Target, the C-terminal knotted domain of ketol-acid reductoisomerase (NADP(+)) from Methanobrevibacter smithii: TFKEETETDLFGEQAVLCGGLTALINAGFQTLVEAGYQPEIAYFETCHEVKLIVDDIYEHGFGGMWKDVSNTAEYGGLTRRDYVITEETKKGMKKVLSEIQDGTFKKQFADENATDAANLKEMRAAEDQETIEVVGERLRKACGLQ

Starting design, a 94-residue minibinder: GDDDSAADAPLTPAQEEFAREAQKTLQPIRVAYVERRGDGLSDEQRAALDKKYFQDQQAVMRFQKAALRVIGEGKGEEETDAELRRVIEDFRAQ

The site combined nonpolar patches with charged neighbors and was engaged mainly by binder helix 3. Along this helix, Phe54, Gln57, Gln58 and Met61 gathered around target Leu52, Lys65 paired with target Glu45, and Leu68 lay against target Leu139 and Cys143. Binder helix 2 reached target Ala142 and Cys143 at one end and Glu59 and His60 at the other. All structures and binding effects described here were computed, not measured. Each step was made from, and compared with, the best design so far, termed the baseline.

With L11V and R30N installed in step 1, the binder was predicted to be inferior to the starting design. Binder Leu11, in a loop, had rested on target Lys141, and Arg30 in helix 2 had formed a salt bridge with target Glu59. Both side chains became shorter and a charge was lost, but no reliable pose emerged to show what mattered.

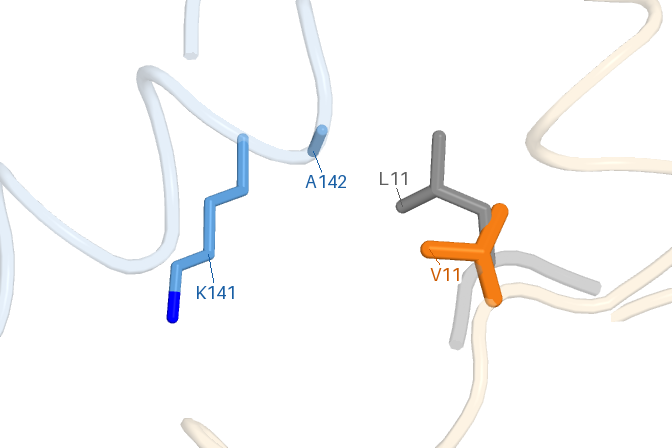
L11V near target Lys141 and Ala142, with the old side chain gray, the new one orange and target residues blue. These views use one predicted model apiece and draw its polar contacts as dashes; the description keeps to bonds found in a majority of the models.

Model output for Q23L, Y33F, F54E and Q57P in step 2 indicated impaired binding. Binder Tyr33 had hydrogen-bonded to target His60, and binder Phe54 had covered a patch including target Leu52, Ile53, Asp56 and Asp68. The new placement was uncertain; glutamate may have been repelled by the aspartates, and proline may have distorted helix 3.

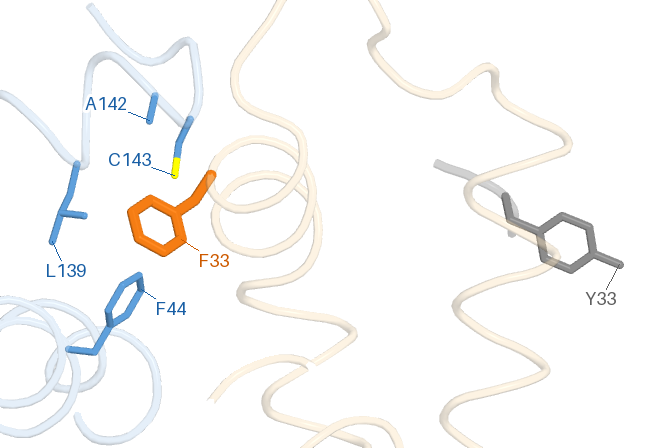
Y33F with target Phe44, Leu139, Ala142 and Cys143, the old binder overlaid on the new pose.

For K51R and K65M in step 3, predicted affinity was essentially flat, and the baseline was kept. Binder Lys51 had only grazed the target, whereas Lys65 had lain across target Ile41 and Phe44 while pairing with Glu45. Methionine might preserve that packing without the charge, but the pose was too uncertain to tell.

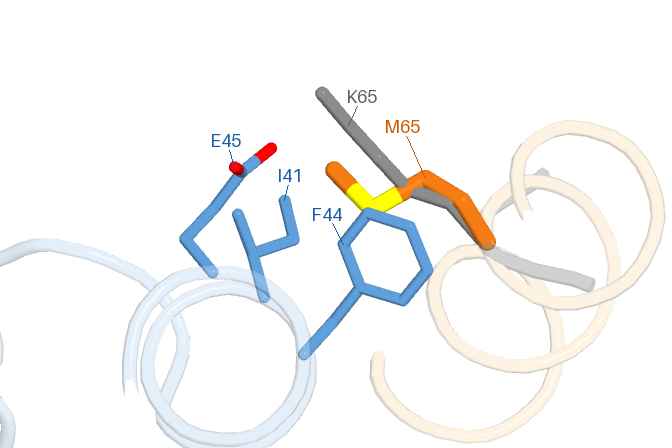
K65M beside target Ile41, Phe44 and Glu45.

With D50N and L68F installed in step 4, the binder was predicted to be far superior and became the baseline. In helix 3, Asn50 kept the contact with target His60, while Phe68 retained target Leu139 and Cys143 and added Phe44 and His48. Binder Ala19 also gained contact with target Cys143. The larger ring plausibly filled this partly aromatic pocket better than leucine, although the two replacements were not tested separately.

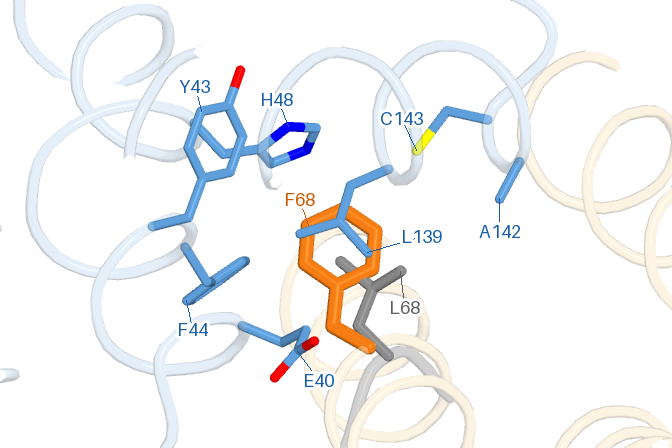
L68F among target Tyr43, Phe44, His48, Leu139 and Cys143.

Model output for G1S and E35N in step 5 indicated largely unaltered binding, and neither was retained. These binder positions, at the N terminus and in helix 2, made no stable target contact before or after. A backbone hydrogen bond from binder Asp8 to target Lys141 appeared without evident benefit.

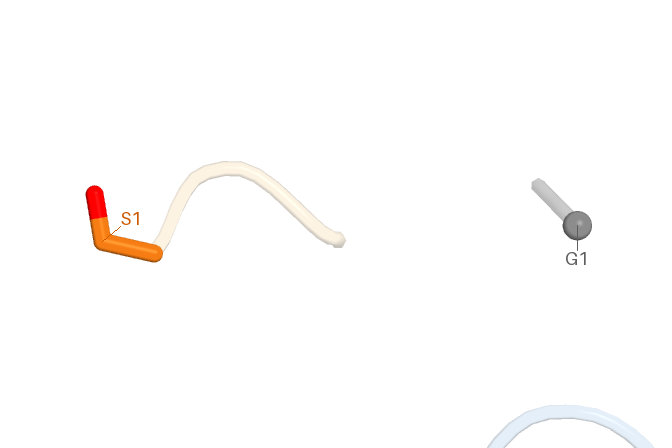
G1S, the old binder overlaid on the new pose, with no target residue nearby.

For F18M and F68L in step 6, predicted affinity was sharply down. Binder Met18 in helix 2 still met target Ala142 and Cys143, but binder Leu68 no longer reached target His48. Exchanging two rigid rings for flexible aliphatic chains probably loosened the packing around target Cys143, despite a new hydrogen bond from binder Lys51 to the backbone of target Lys67.

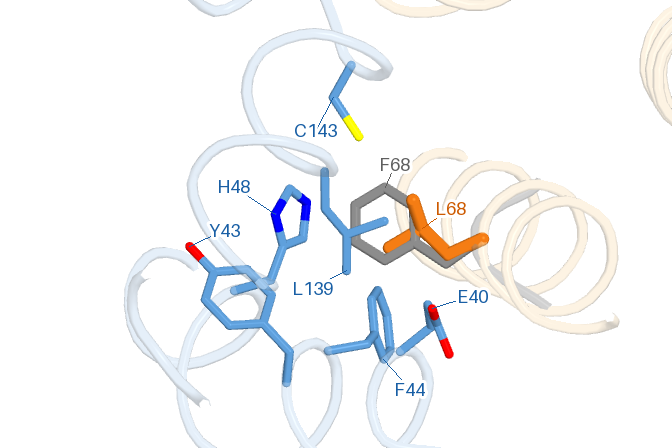
F68L among target Phe44, His48, Leu139 and Cys143.

With A7N, Q57M, I71Q and G72R installed in step 7, the binder was predicted to be far inferior. Binder position 7 lost a backbone hydrogen bond to target Lys141, Met57 stayed on target Leu52, Gln71 lost light contacts with target Leu139 and Ala142, and Arg72 leaned on target Gln38. The pose shifted, detaching binder Leu11 and Phe18 and bringing binder Asp4 and Asp8 near target Glu40. Lost packing and charge repulsion may both have contributed.

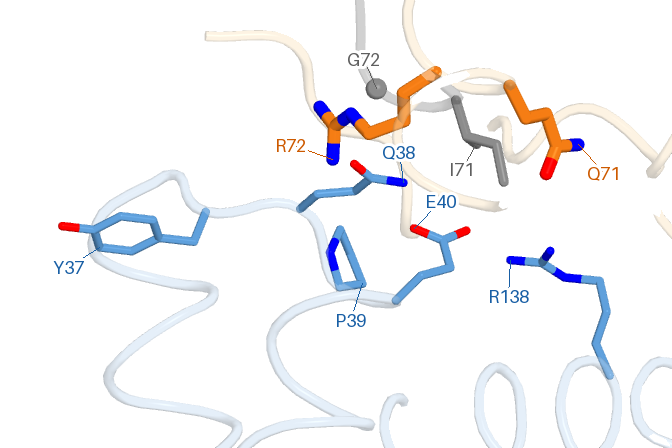
G72R and I71Q with target Gln38, Glu40 and Arg138, the old binder overlaid on the new pose.

Model output for L11F, N50Q, F54R and F68L in step 8 indicated severely impaired binding. The binder gave up the rings that had covered target Leu52 and Phe44, and its side chains facing target Lys141 and His60 grew. No dependable pose resulted, so removal of the two rings was only a likely explanation.

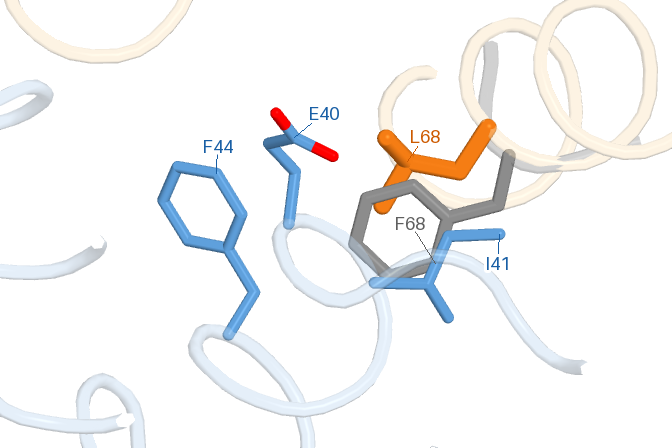
F68L with target Glu40, Ile41 and Phe44, the old binder overlaid on the new pose.

For A19M and K65V in step 9, predicted affinity fell steeply. Binder Ala19 had sat against target Cys143, perhaps with little room for methionine. Valine at binder position 65 could not form the salt bridge with target Glu45 and generally suits helices poorly. The complex was too ill-defined to distinguish these possibilities.

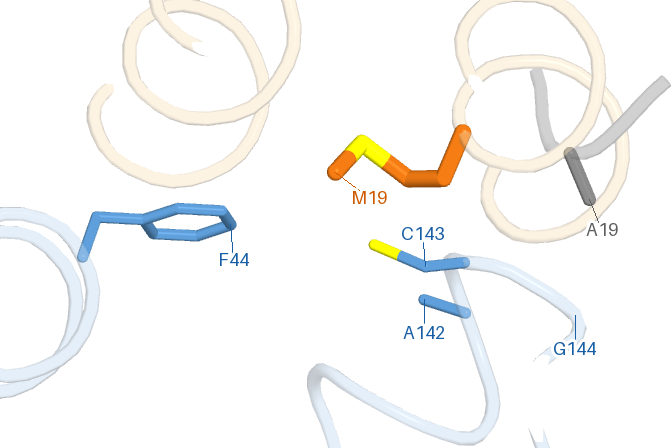
A19M near target Phe44, Ala142, Cys143 and Gly144.

With D2Y, F18Y, A19F and N50Y installed in step 10, the binder was predicted to be much poorer. Binder Tyr2 and Tyr18 made no lasting contact, and Phe19 took over target Ala142 and Cys143, suggesting that it displaced its neighbor. Binder Tyr50 spread over target Asp56, Glu59 and His60, hydrogen-bonding to the Asp56 backbone. However, the links from binder Arg30 to target Glu59 and binder Tyr33 to target His60 disappeared, and new polar contacts elsewhere evidently did not compensate for the rearrangement.

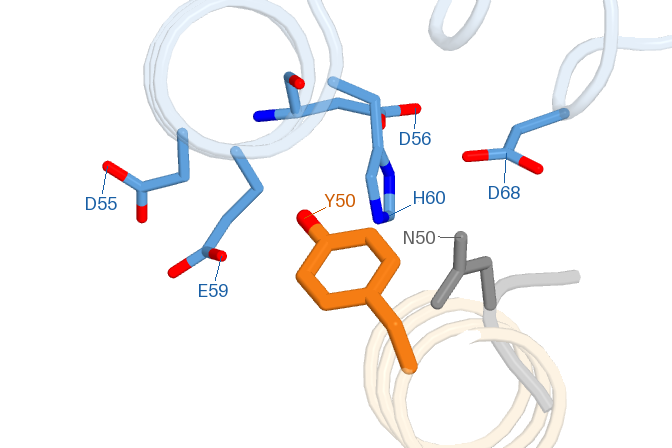
N50Y beside target Asp56, Glu59 and His60.

Model output for F68L and E83Q in step 11 indicated greatly impaired binding. Binder Leu68 kept target Leu139 and Cys143 but lost Phe44 and His48, and binder Leu11, Ala19 and Tyr33 also lost contacts. Because position 83 in helix 4 had no stable target contact in either form, the missing ring was the likelier cause. Binder Asn50 was still present and did not preserve the earlier gain.

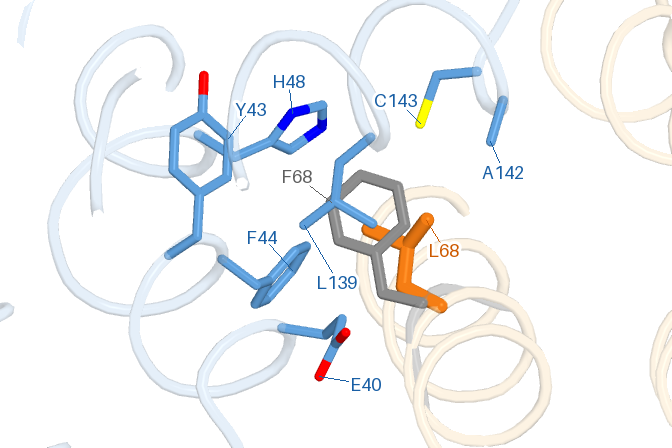
F68L among target Tyr43, Phe44, His48, Leu139 and Cys143.

For A7E, Q57M, K65I and F68L in step 12, predicted affinity was far down. The original binder residues had engaged target Lys141, Leu52, Glu45 and Phe44, respectively. The variant could not be placed reliably, but losing both the lysine charge and the aromatic ring from helix 3 was a plausible cause.

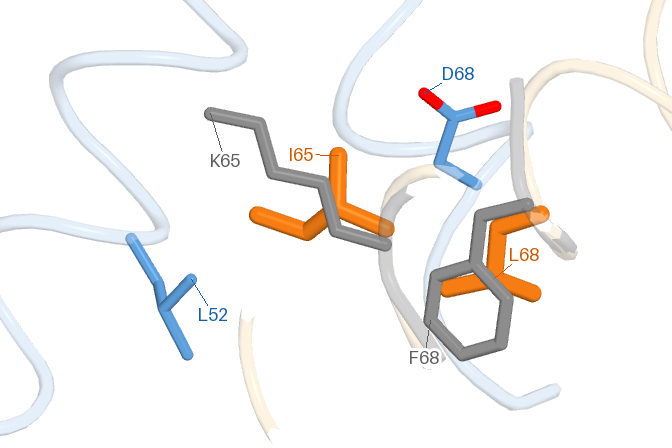
F68L and K65I with target Leu52 and Asp68, the old binder overlaid on the new pose.

With D2N, F18K, A19N and K65E installed in step 13, the binder was predicted to be far inferior. Binder Asp2 had been peripheral, but Phe18 and Ala19 had covered target Cys143, a nonpolar surface probably ill-suited to lysine and asparagine. Binder Glu65 would also have faced the like charge of target Glu45. No trustworthy pose was available to check either inference.

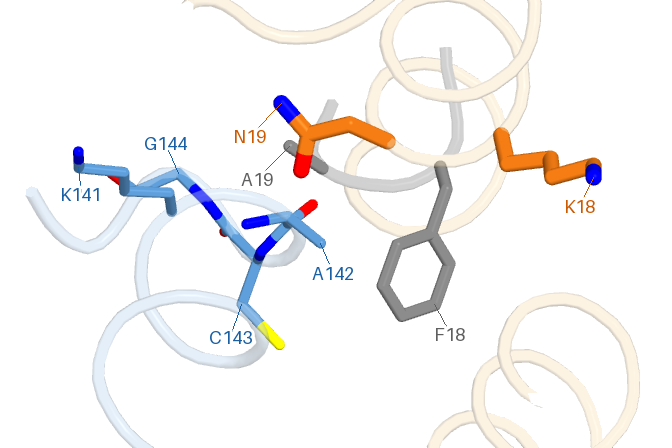
A19N and F18K near target Lys141, Ala142, Cys143 and Gly144.

Model output for K51N, Y53H, K65R and F68Q in step 14 indicated severely impaired binding. Binder Lys51 and Tyr53 had only brushed the target, and arginine preserved the charge at position 65. Suspicion therefore fell on the polar glutamine replacing the ring beside target Phe44 and Leu139, although the new contacts were unresolved.

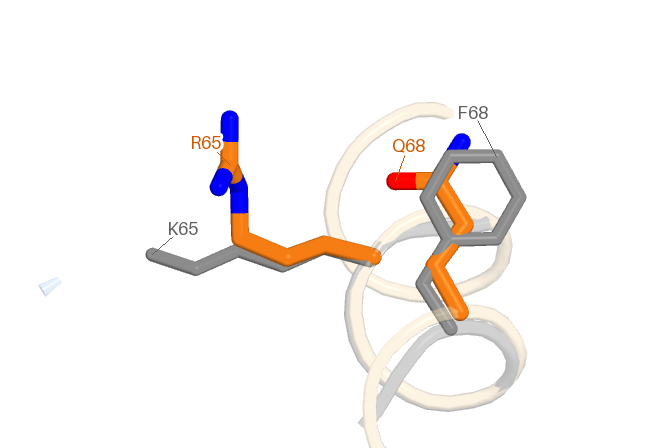
F68Q and K65R, the old binder overlaid on the new pose, with no target residue drawn.

For D4W and R69Y in step 15, predicted affinity dropped sharply. Binder Asp4 in helix 1 had lacked a stable partner, whereas Arg69 in helix 3 had lain on target Ile41 and made a backbone hydrogen bond to target Gln38. A rigid tyrosine may have fitted poorly there, but without a clear pose the tryptophan could not be excluded as the cause.

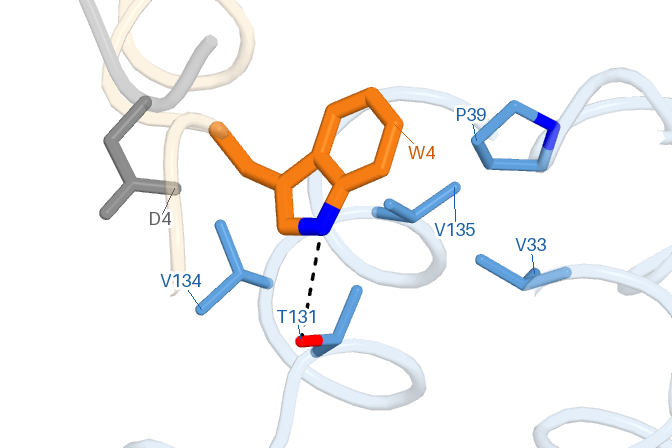
D4W with target Val33, Pro39, Val134 and Val135, the old binder overlaid on the new pose.

With R20A, T25N, V31A and E83A installed in step 16, the binder was predicted to be superior, and all four entered the baseline. None of these positions, in binder helices 2 and 4, made a persistent target contact before or after. The contacts thus did not explain the gain; an effect on the binder's own fold was possible, since alanine favors helices.

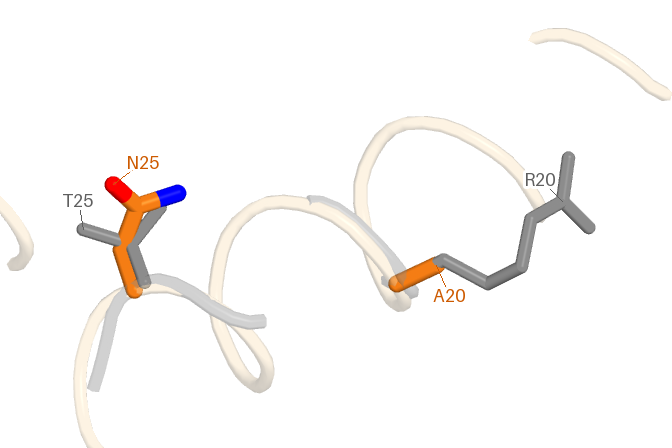
R20A and T25N, with no target residue nearby.

Model output for R30F and Y53H in step 17 indicated slightly improved binding, and both were carried forward. Binder Phe30 gave up the salt bridge with target Glu59, binder His53 lost a marginal contact with the same residue, and binder Tyr33 no longer bonded to target His60. These losses did not account for the small gain, but suggested that the Arg30 salt bridge was dispensable.

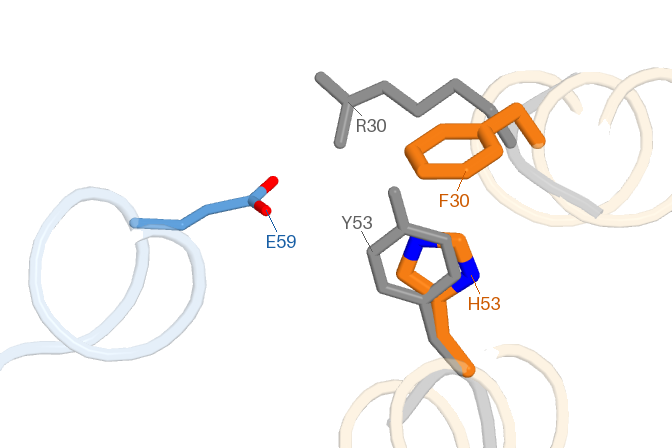
R30F and Y53H near target Glu59.

For N50K and F68L in step 18, predicted affinity was steeply down. Binder Asn50 had touched target His60, while binder Phe68 had by then nestled among target Tyr43, Phe44, His48, Leu139 and Cys143. The variant's placement was uncertain. The outcome matched the earlier returns to leucine, though the added lysine could also have contributed.

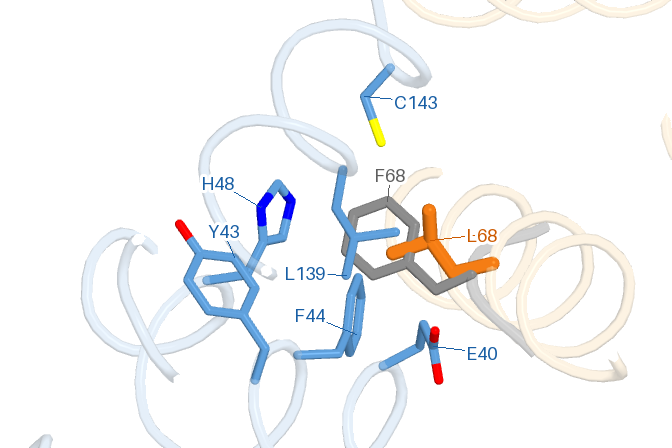
F68L among target Tyr43, Phe44, His48, Leu139 and Cys143.

With Q58T, M61I, F68D and R69S installed in step 19, the binder was predicted to be much poorer. All four sat on the binding face of helix 3, which had covered target Leu52, Phe44 and Ile41. No convincing pose remained. Aspartate would be costly to bury in the nonpolar pocket, and the β-branched threonine and isoleucine may have weakened the helix.

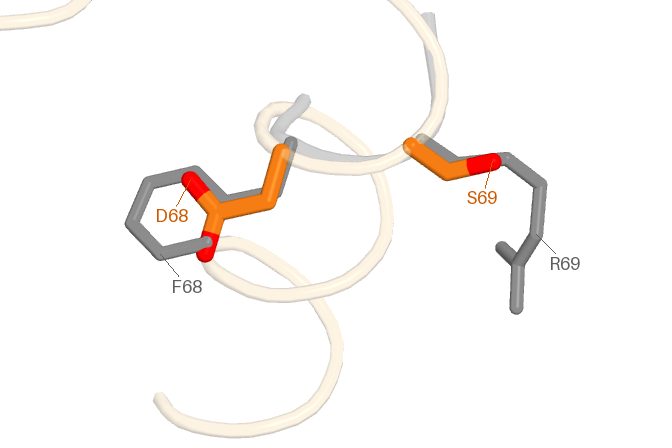
F68D and R69S, the old binder overlaid on the new pose, with no target residue drawn.

Best design overall, obtained in step 17: GDDDSAADAPLTPAQEEFAAEAQKNLQPIFAAYVERRGDGLSDEQRAALNKKHFQDQQAVMRFQKAAFRVIGEGKGEEETDAALRRVIEDFRAQ

It carried R20A, T25N, R30F, V31A, D50N, Y53H, L68F and E83A, and was predicted to bind far better than the starting design, with a confidently modelled interface.

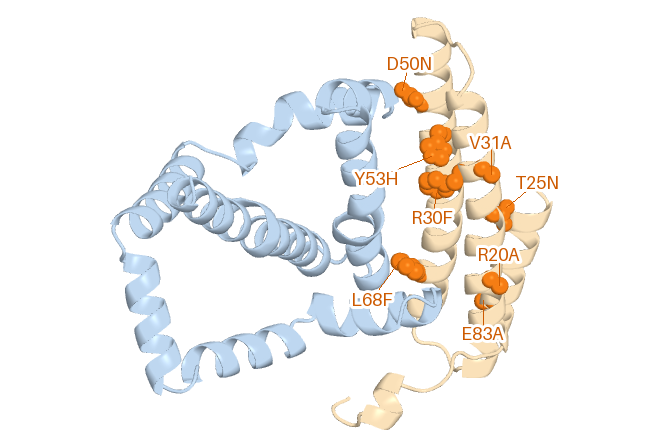
The final complex, with the target pale blue, the binder pale orange and side chains differing from the start as orange spheres.

The predictions favored an interface carried by binder helix 3, most clearly with phenylalanine at position 68 in the pocket around target Phe44, His48 and Leu139. Every variant that exchanged this ring for leucine, glutamine or aspartate fared far worse, though always alongside other replacements. The favored helix also placed nonpolar Phe54 and Met61 around target Leu52, Gln64 in a hydrogen bond with target His48, and the long side chains of Lys65 and Arg69 over target Ile41. Whether the lysine's pairing with target Glu45 was needed remained open, since a methionine variant was about equivalent.

On the flanks, the predictions favored aromatic Phe18 and small Ala19 of the binder against target Cys143, with binder Leu11 on target Lys141. The polar edge appeared more adaptable, with binder Tyr33 and Arg37 engaging target Glu59 in the final design. Changes to avoid, as inferred from combined replacements, were charged residues at binder positions 18, 54 or 68, larger side chains at 19, and proline or added β-branching on the binding face of helix 3.